# Tuning a Minibinder Against a MoaB/Mog Domain Protein

The starting design is a helical minibinder of 77 residues, modelled against a largely helical surface of a MoaB/Mog domain-containing protein.

Target: MTAGPGKERAAVVVVSTQAASDSSLDRTGPVIAAWLRDRGFDVDAPLIVADGGPVAETVEREQRAGARVVLTTGGTGVTPTDRTPEVIAPLLELELPGIPEEIRRRGLTGAGPTALLSRGVAGVTAGGAVVVTLPGSRGGVADGLDVLDGLLDHLLAQVHGAGHAPRSAS

Starting design: PPTIEEKLQALRAELERDHPSYPEALIPSYLKMYARLLLKRAAAAGAGGGVPNPADYPPYLDAPDYTDEDHRRWRRQ

Structure prediction before any mutation:
Amino acid sequence: MTAGPGKERAAVVVVSTQAASDSSLDRTGPVIAAWLRDRGFDVDAPLIVADGGPVAETVEREQRAGARVVLTTGGTGVTPTDRTPEVIAPLLELELPGIPEEIRRRGLTGAGPTALLSRGVAGVTAGGAVVVTLPGSRGGVADGLDVLDGLLDHLLAQVHGAGHAPRSAS
Amino acid sequence: PPTIEEKLQALRAELERDHPSYPEALIPSYLKMYARLLLKRAAAAGAGGGVPNPADYPPYLDAPDYTDEDHRRWRRQ
């Protein structure tokens, strides 16, 4: 018998009112889930939900079901339906503004100045789950996952109080 | 640990099992995106002769993107 319990859970929430009724409009969810699985998480199929209140309801439900990481994508721009930051921010006991700031900064290279229009948030809920809202575009998701590659393990260790050494870039 | 090719084939198999939920033309776009992520991570993690070379992955990296016109065509089926 090997040491340790089963895999920790993570969840992917795709925020798109259109994709909630037509999953073929989800351009990124399966890739985000594959990325999480490659990092050792147990991840179900992406959860596709409408903009607004359903996002918060889904994130809260997944946290209660044991998700330690919840990644959302979409709903972070400036259109009338983009409300992910507003419904997620109240769930965050600790805000981590450097994460979405770095995601936006990296977006300048690919998407150009319009990357600054993304209003993503990130943080830790009172229940200890890490939540990061990613942009909806493929490029924005890639930027966000690249940022998380450098910090997610350390962040989770800090939340659990383990004090692990920072993940090295080497 | 799985190779980059094995990870890509695992995602392909998952996506193919979910047909018709995923238009066939969308699958190469997912794989292109994932290949770029995996190659970037491998480059950041290591140096020297063991690091995968993006030039060895043209079938994934050269795949066309799934466009809005591709989606409209799929919806009309």

The binder's second helix lays Tyr30, Met33, Tyr34 and Leu37 across a nonpolar patch that includes target Pro30, Val31, Ala34, Val141 and Leu145. Around it, binder Lys7, Glu14, Lys40 and Arg41 pair with target Asp38, Arg37, Asp146 and Asp149, respectively. The binder's fourth helix lies near target Ser24.

Structures and outcomes alike are computed, not measured, with each effect inferred by comparing predicted interfaces. Every mutant is made from, and judged against, the best design so far, called the incumbent.

## 1. Trp74 to Tyr

Changing Trp74 to Tyr leaves a weaker predicted binder. In the fourth helix, the tryptophan rests against target Ser24, whereas the tyrosine finds no lasting partner. Binder Ser21 and Tyr22 gain hydrogen bonds to the target, but these apparently do not make up for losing the larger ring. The starting design remains the incumbent.

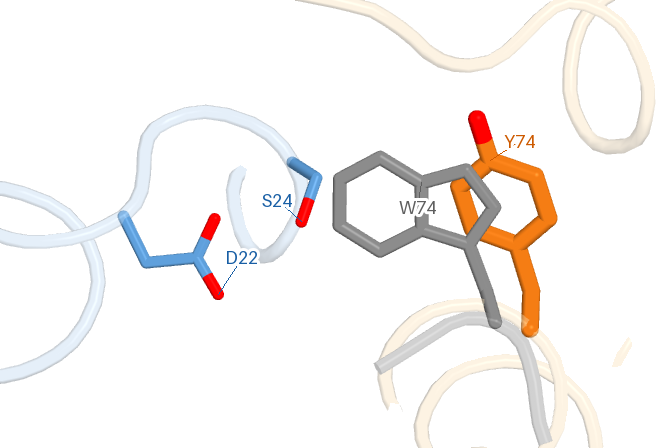
Trp74 to Tyr beside target Asp22 and Ser24, with the old side chain gray, the new one orange and target residues blue. Here and below, any dashes link polar atoms that lie close in one sampled model; the text counts only contacts that most of the models share.

## 2. Ala44 to Val

If the binder undergoes the substitution Ala44 to Val, its complex is expected to form about as readily. Neither side chain at this second-helix position keeps contact with the target, so the added methyl groups probably have little to gain or disturb. The incumbent keeps its alanine.

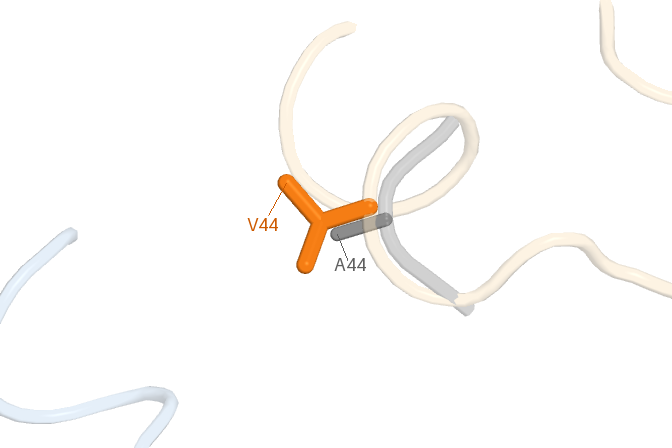
Ala44 to Val, with no target residue near enough to draw.

## 3. Leu37 to Tyr

If Leu37 becomes Tyr, the incumbent is predicted to be by far the better binder. The leucine sits against target Ala142 and Leu145, a good match of nonpolar surfaces. The mutant has no reliable placement on the target, so its contacts cannot be read. Plausibly, a long, rigid ring with a polar tip does not fit here. Leu37 stays.

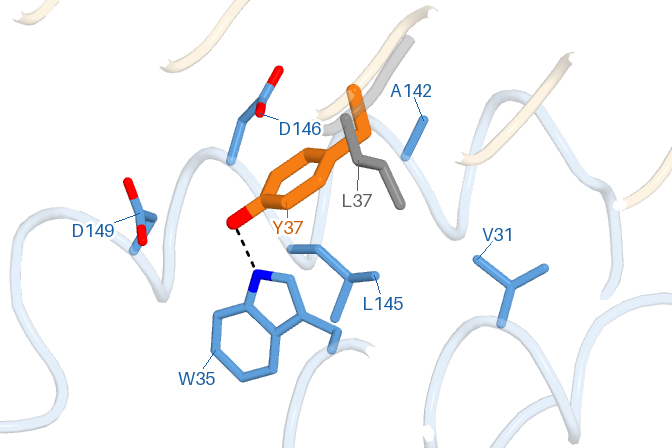
Leu37 to Tyr among target Val31, Trp35, Ala142, Leu145, Asp146 and Asp149.

## 4. Leu38 to Gln

The Leu38 to Gln mutant is classed as strongly affinity-lowering in the prediction. This second-helix leucine only grazes target Asp38, yet with glutamine the arrangement of the complex becomes uncertain. So slight a contact does not explain the loss; the leucine may instead support the binder's own fold. It is retained.

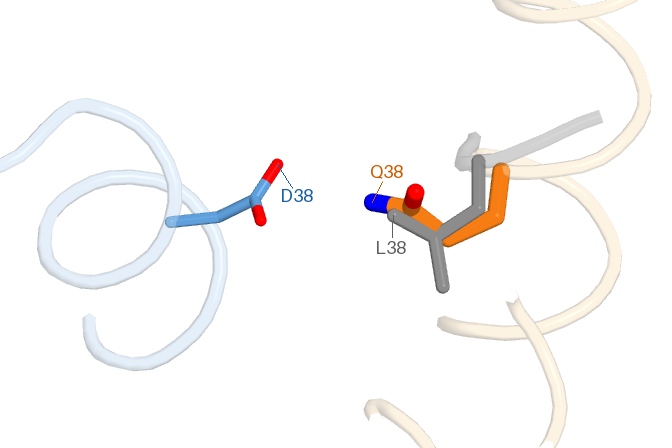
Leu38 to Gln near target Asp38.

## 5. Arg41 to Tyr

For Arg41 to Tyr, predicted binding is sharply down. From the second helix, the arginine lies against target Asp149 and forms a salt bridge with it, despite the like charge of target Arg39 nearby. Neutral tyrosine cannot supply that pairing, which may be why no dependable binding mode emerges. The incumbent is unchanged.

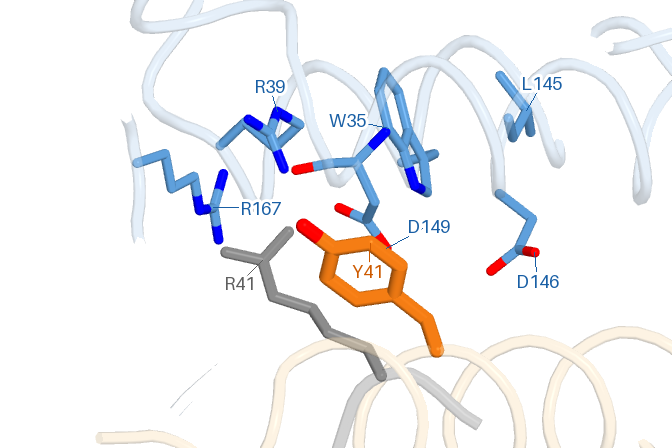
Arg41 to Tyr, overlaid on the earlier design's pose, with target Trp35, Arg39, Leu145, Asp146, Asp149 and Arg167.

## 6. Leu38 to Phe

Substituting Leu38 to Phe is expected to weaken the complex greatly. Again a marginal contact with target Asp38 gives way to an uncertain placement. Since both a polar and a larger nonpolar replacement fare badly, leucine's particular shape probably matters, perhaps for packing within the binder. Leu38 is kept.

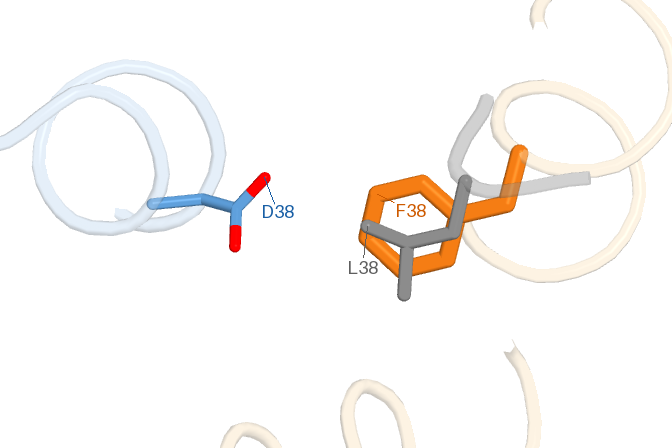
Leu38 to Phe near target Asp38.

## 7. Tyr34 to Phe

Changing Tyr34 to Phe gives a stronger predicted binder. The ring still covers target Val31 and Ala34, though removing the hydroxyl costs a hydrogen bond to the backbone of that alanine. Elsewhere, binder Tyr22 gains packing and hydrogen bonds with target Ser23, while binder Pro23 and Trp74 ease away from target Ser24.

The hydroxyl thus seems dispensable, and the gain may come from the resettled loop more than from position 34 itself. This mutant becomes the incumbent.

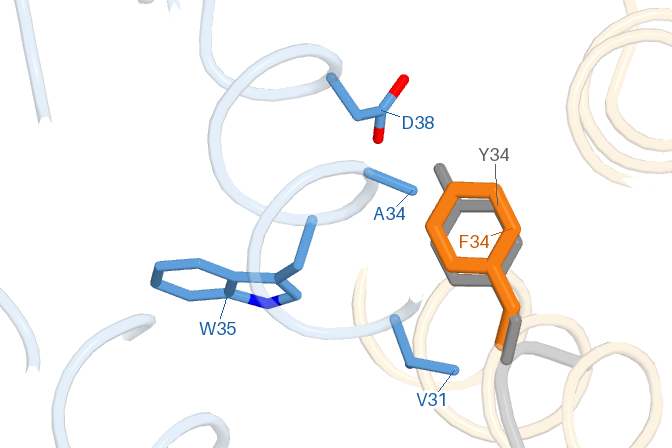
Tyr34 to Phe with target Val31, Ala34, Trp35 and Asp38.

## 8. Trp74 to Phe

With Trp74 changed to Phe, the complex is predicted to form less readily. The tryptophan now only brushes target Ser24, and phenylalanine makes no persistent contact. Binder Tyr22 also leaves target Ser23 and Ser24 for Asp26 and Pro30. Both smaller rings tried here alter that loop's contacts, suggesting that tryptophan helps position it. The incumbent retains Trp74.

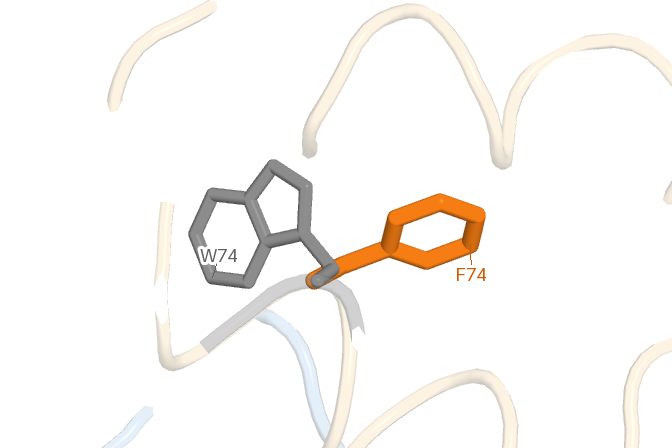
Trp74 to Phe, with the old binder overlaid on the new pose and no target residue within drawing range.

## 9. Leu26 to Glu

If Leu26 becomes Glu, the incumbent is expected to remain much the better binder. Early in the second helix, the leucine contacts target Ser24. Glutamate instead forms a salt bridge with target Arg138, and the binder shifts. Binder His19, Tyr22 and Met33 find new contacts, but Tyr22 loses its hold on target Ser23.

The new charge may draw the binder away from a better fit, so an added salt bridge need not help. The substitution is dropped.

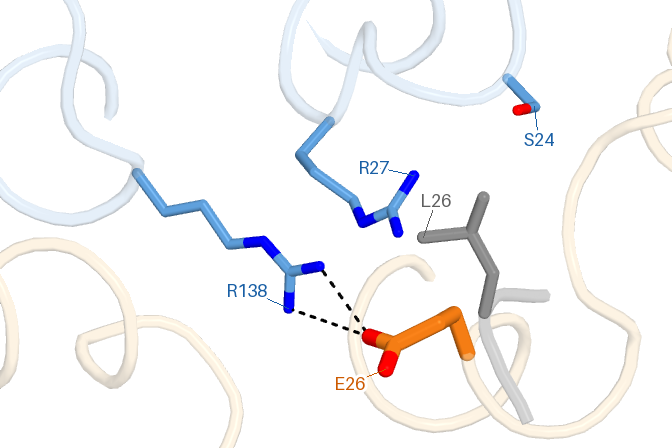
Leu26 to Glu with target Ser24, Arg27 and Arg138.

## 10. Glu14 to Lys

The Glu14 to Lys mutant is predicted to be strongly affinity-lowering. The glutamate, in the first helix, forms a salt bridge with target Arg37. Lysine would set one positive charge against another, a likely reason the mutant has no well-defined seat on the target. Glu14 stays.

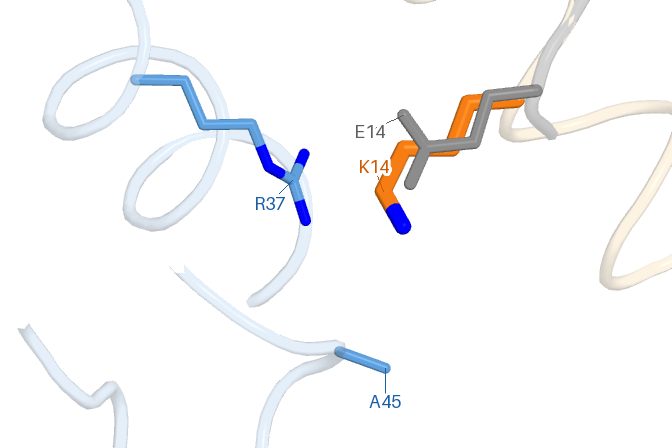
Glu14 to Lys, overlaid on the earlier design's pose, with target Arg37 and Ala45.

## 11. Lys7 to Met

For Lys7 to Met, computed binding falls steeply. This first-helix lysine both rests on target Asp38 and pairs with its charge. Methionine offers a similarly long, flexible chain but no charge, and the resulting complex is poorly defined. The salt bridge therefore appears to be the important part, and Lys7 is kept.

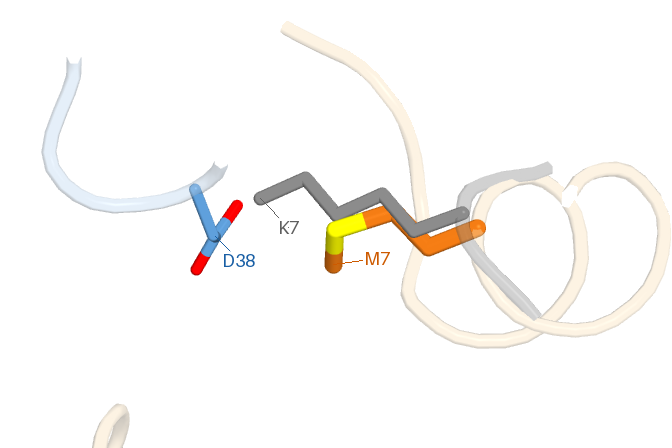
Lys7 to Met, overlaid on the earlier design's pose, beside target Asp38.

## 12. Met33 to Arg

Substituting Met33 to Arg is expected to weaken the complex severely. The methionine nestles among target Thr28, Val31, Arg138 and Val141 in the middle of the interface. Arginine would bring a charge into largely nonpolar surroundings, next to another arginine, which probably explains why no trustworthy placement results. The incumbent stands.

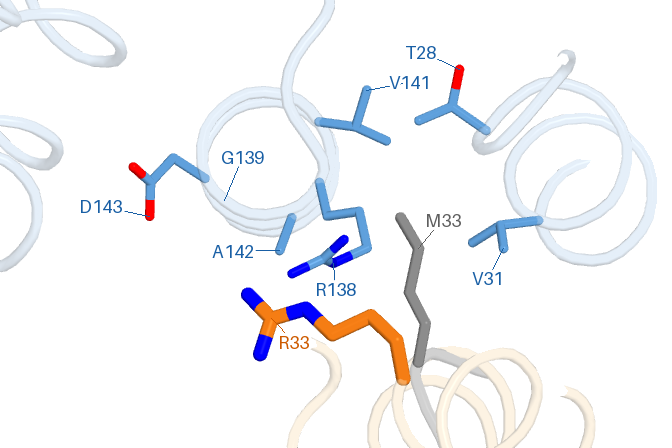
Met33 to Arg among target Thr28, Val31, Arg138, Gly139, Val141, Ala142 and Asp143.

## 13. Phe34 to Ile

Changing Phe34 to Ile leaves a far weaker predicted binder. The phenyl ring spreads over target Val31 and Ala34, while the mutant cannot be positioned with any certainty. Isoleucine is also nonpolar, but shorter and branched near the backbone, so this site seems to need a ring's reach and flat face. Phe34 remains.

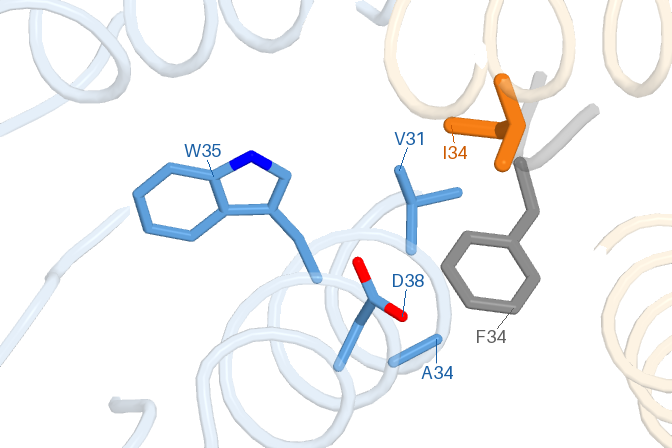
Phe34 to Ile with target Val31, Ala34, Trp35 and Asp38.

## 14. Leu26 to Gln

If the binder undergoes the substitution Leu26 to Gln, its complex is predicted to form more readily. Where leucine simply leans on target Ser24, glutamine hydrogen-bonds to that residue's backbone and to target Arg27. Binder Tyr22 gives up its bond to the side chain of target Ser23.

Glutamine has nearly the shape of glutamate but is neutral and can donate hydrogen bonds, which likely suits this polar edge without pulling toward target Arg138. This mutant becomes the incumbent, with Phe34 carried along.

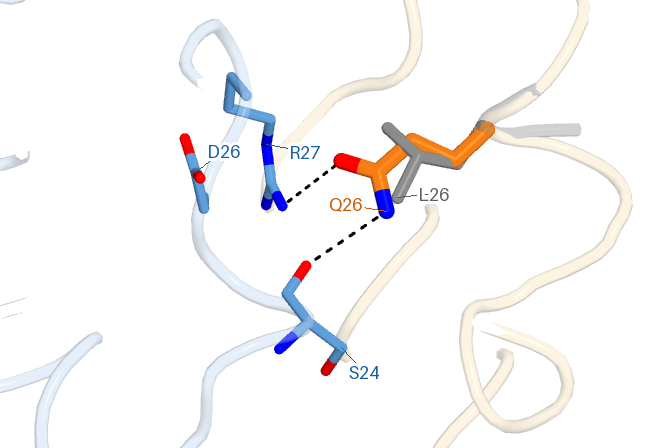
Leu26 to Gln with target Ser24, Asp26 and Arg27.

## 15. Phe34 to Tyr

If Phe34 reverts to Tyr, the mutant is predicted to roughly match the incumbent. Both rings cover target Val31, Ala34 and Trp35, and the hydroxyl restores the bond to the backbone of target Ala34. Meanwhile, binder Leu11 moves from target Ala34 to Pro30, and binder Leu37 loses touch with target Trp35.

The earlier advantage of phenylalanine thus appears to depend on the rest of the binder. With nothing clearly gained, Phe34 is kept.

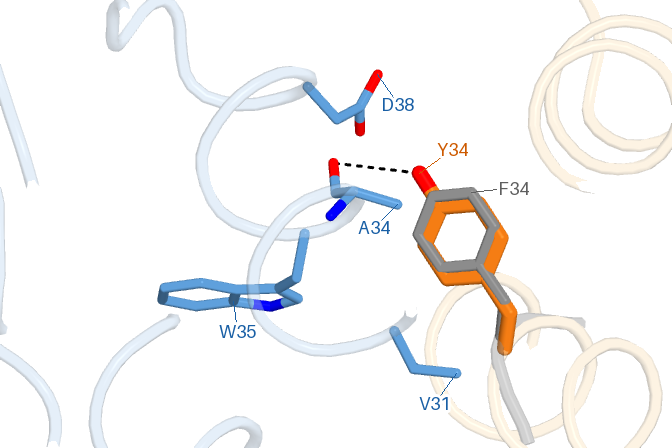
Phe34 to Tyr with target Val31, Ala34, Trp35 and Asp38.

## The resulting design and what the target wants

The best design is mutant 14, which combines Tyr34 to Phe with Leu26 to Gln. It is predicted to bind far better than the starting design, through a confidently modelled interface.

Final design: PPTIEEKLQALRAELERDHPSYPEAQIPSYLKMFARLLLKRAAAAGAGGGVPNPADYPPYLDAPDYTDEDHRRWRRQ

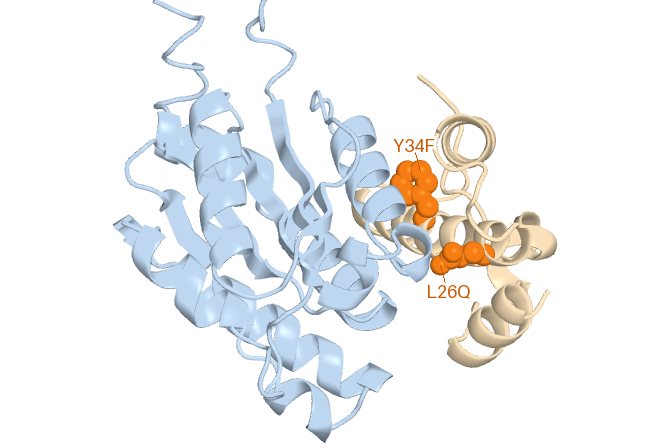
The whole final complex, with the target pale blue, the binder pale orange and the side chains that differ from the start as orange spheres.

The predictions favor a nonpolar center on the binder's second helix: methionine at 33, phenylalanine or tyrosine at 34, and leucine at 37. Together these cover target Val31, Ala34, Trp35, Val141, Ala142 and Leu145. Binder Tyr30 adjoins them, although no mutant tests it.

Around this center they favor complementary charges, with binder Lys7 facing target Asp38, Glu14 facing Arg37, and Arg41 facing Asp149 and Asp38. Binder Lys40 also pairs with target Asp146 but is untested. At position 26 they favor a neutral amide that bonds to target Ser24 and Arg27. Binder Leu38 and Trp74 are best preserved despite their slight contacts, whereas position 44 accepts alanine or valine.

The changes to avoid, on these predictions, are a positive charge at binder position 33, a negative charge at 26, isoleucine in place of the ring at 34, tyrosine at 37, and removing or reversing the charges at 7, 14 and 41.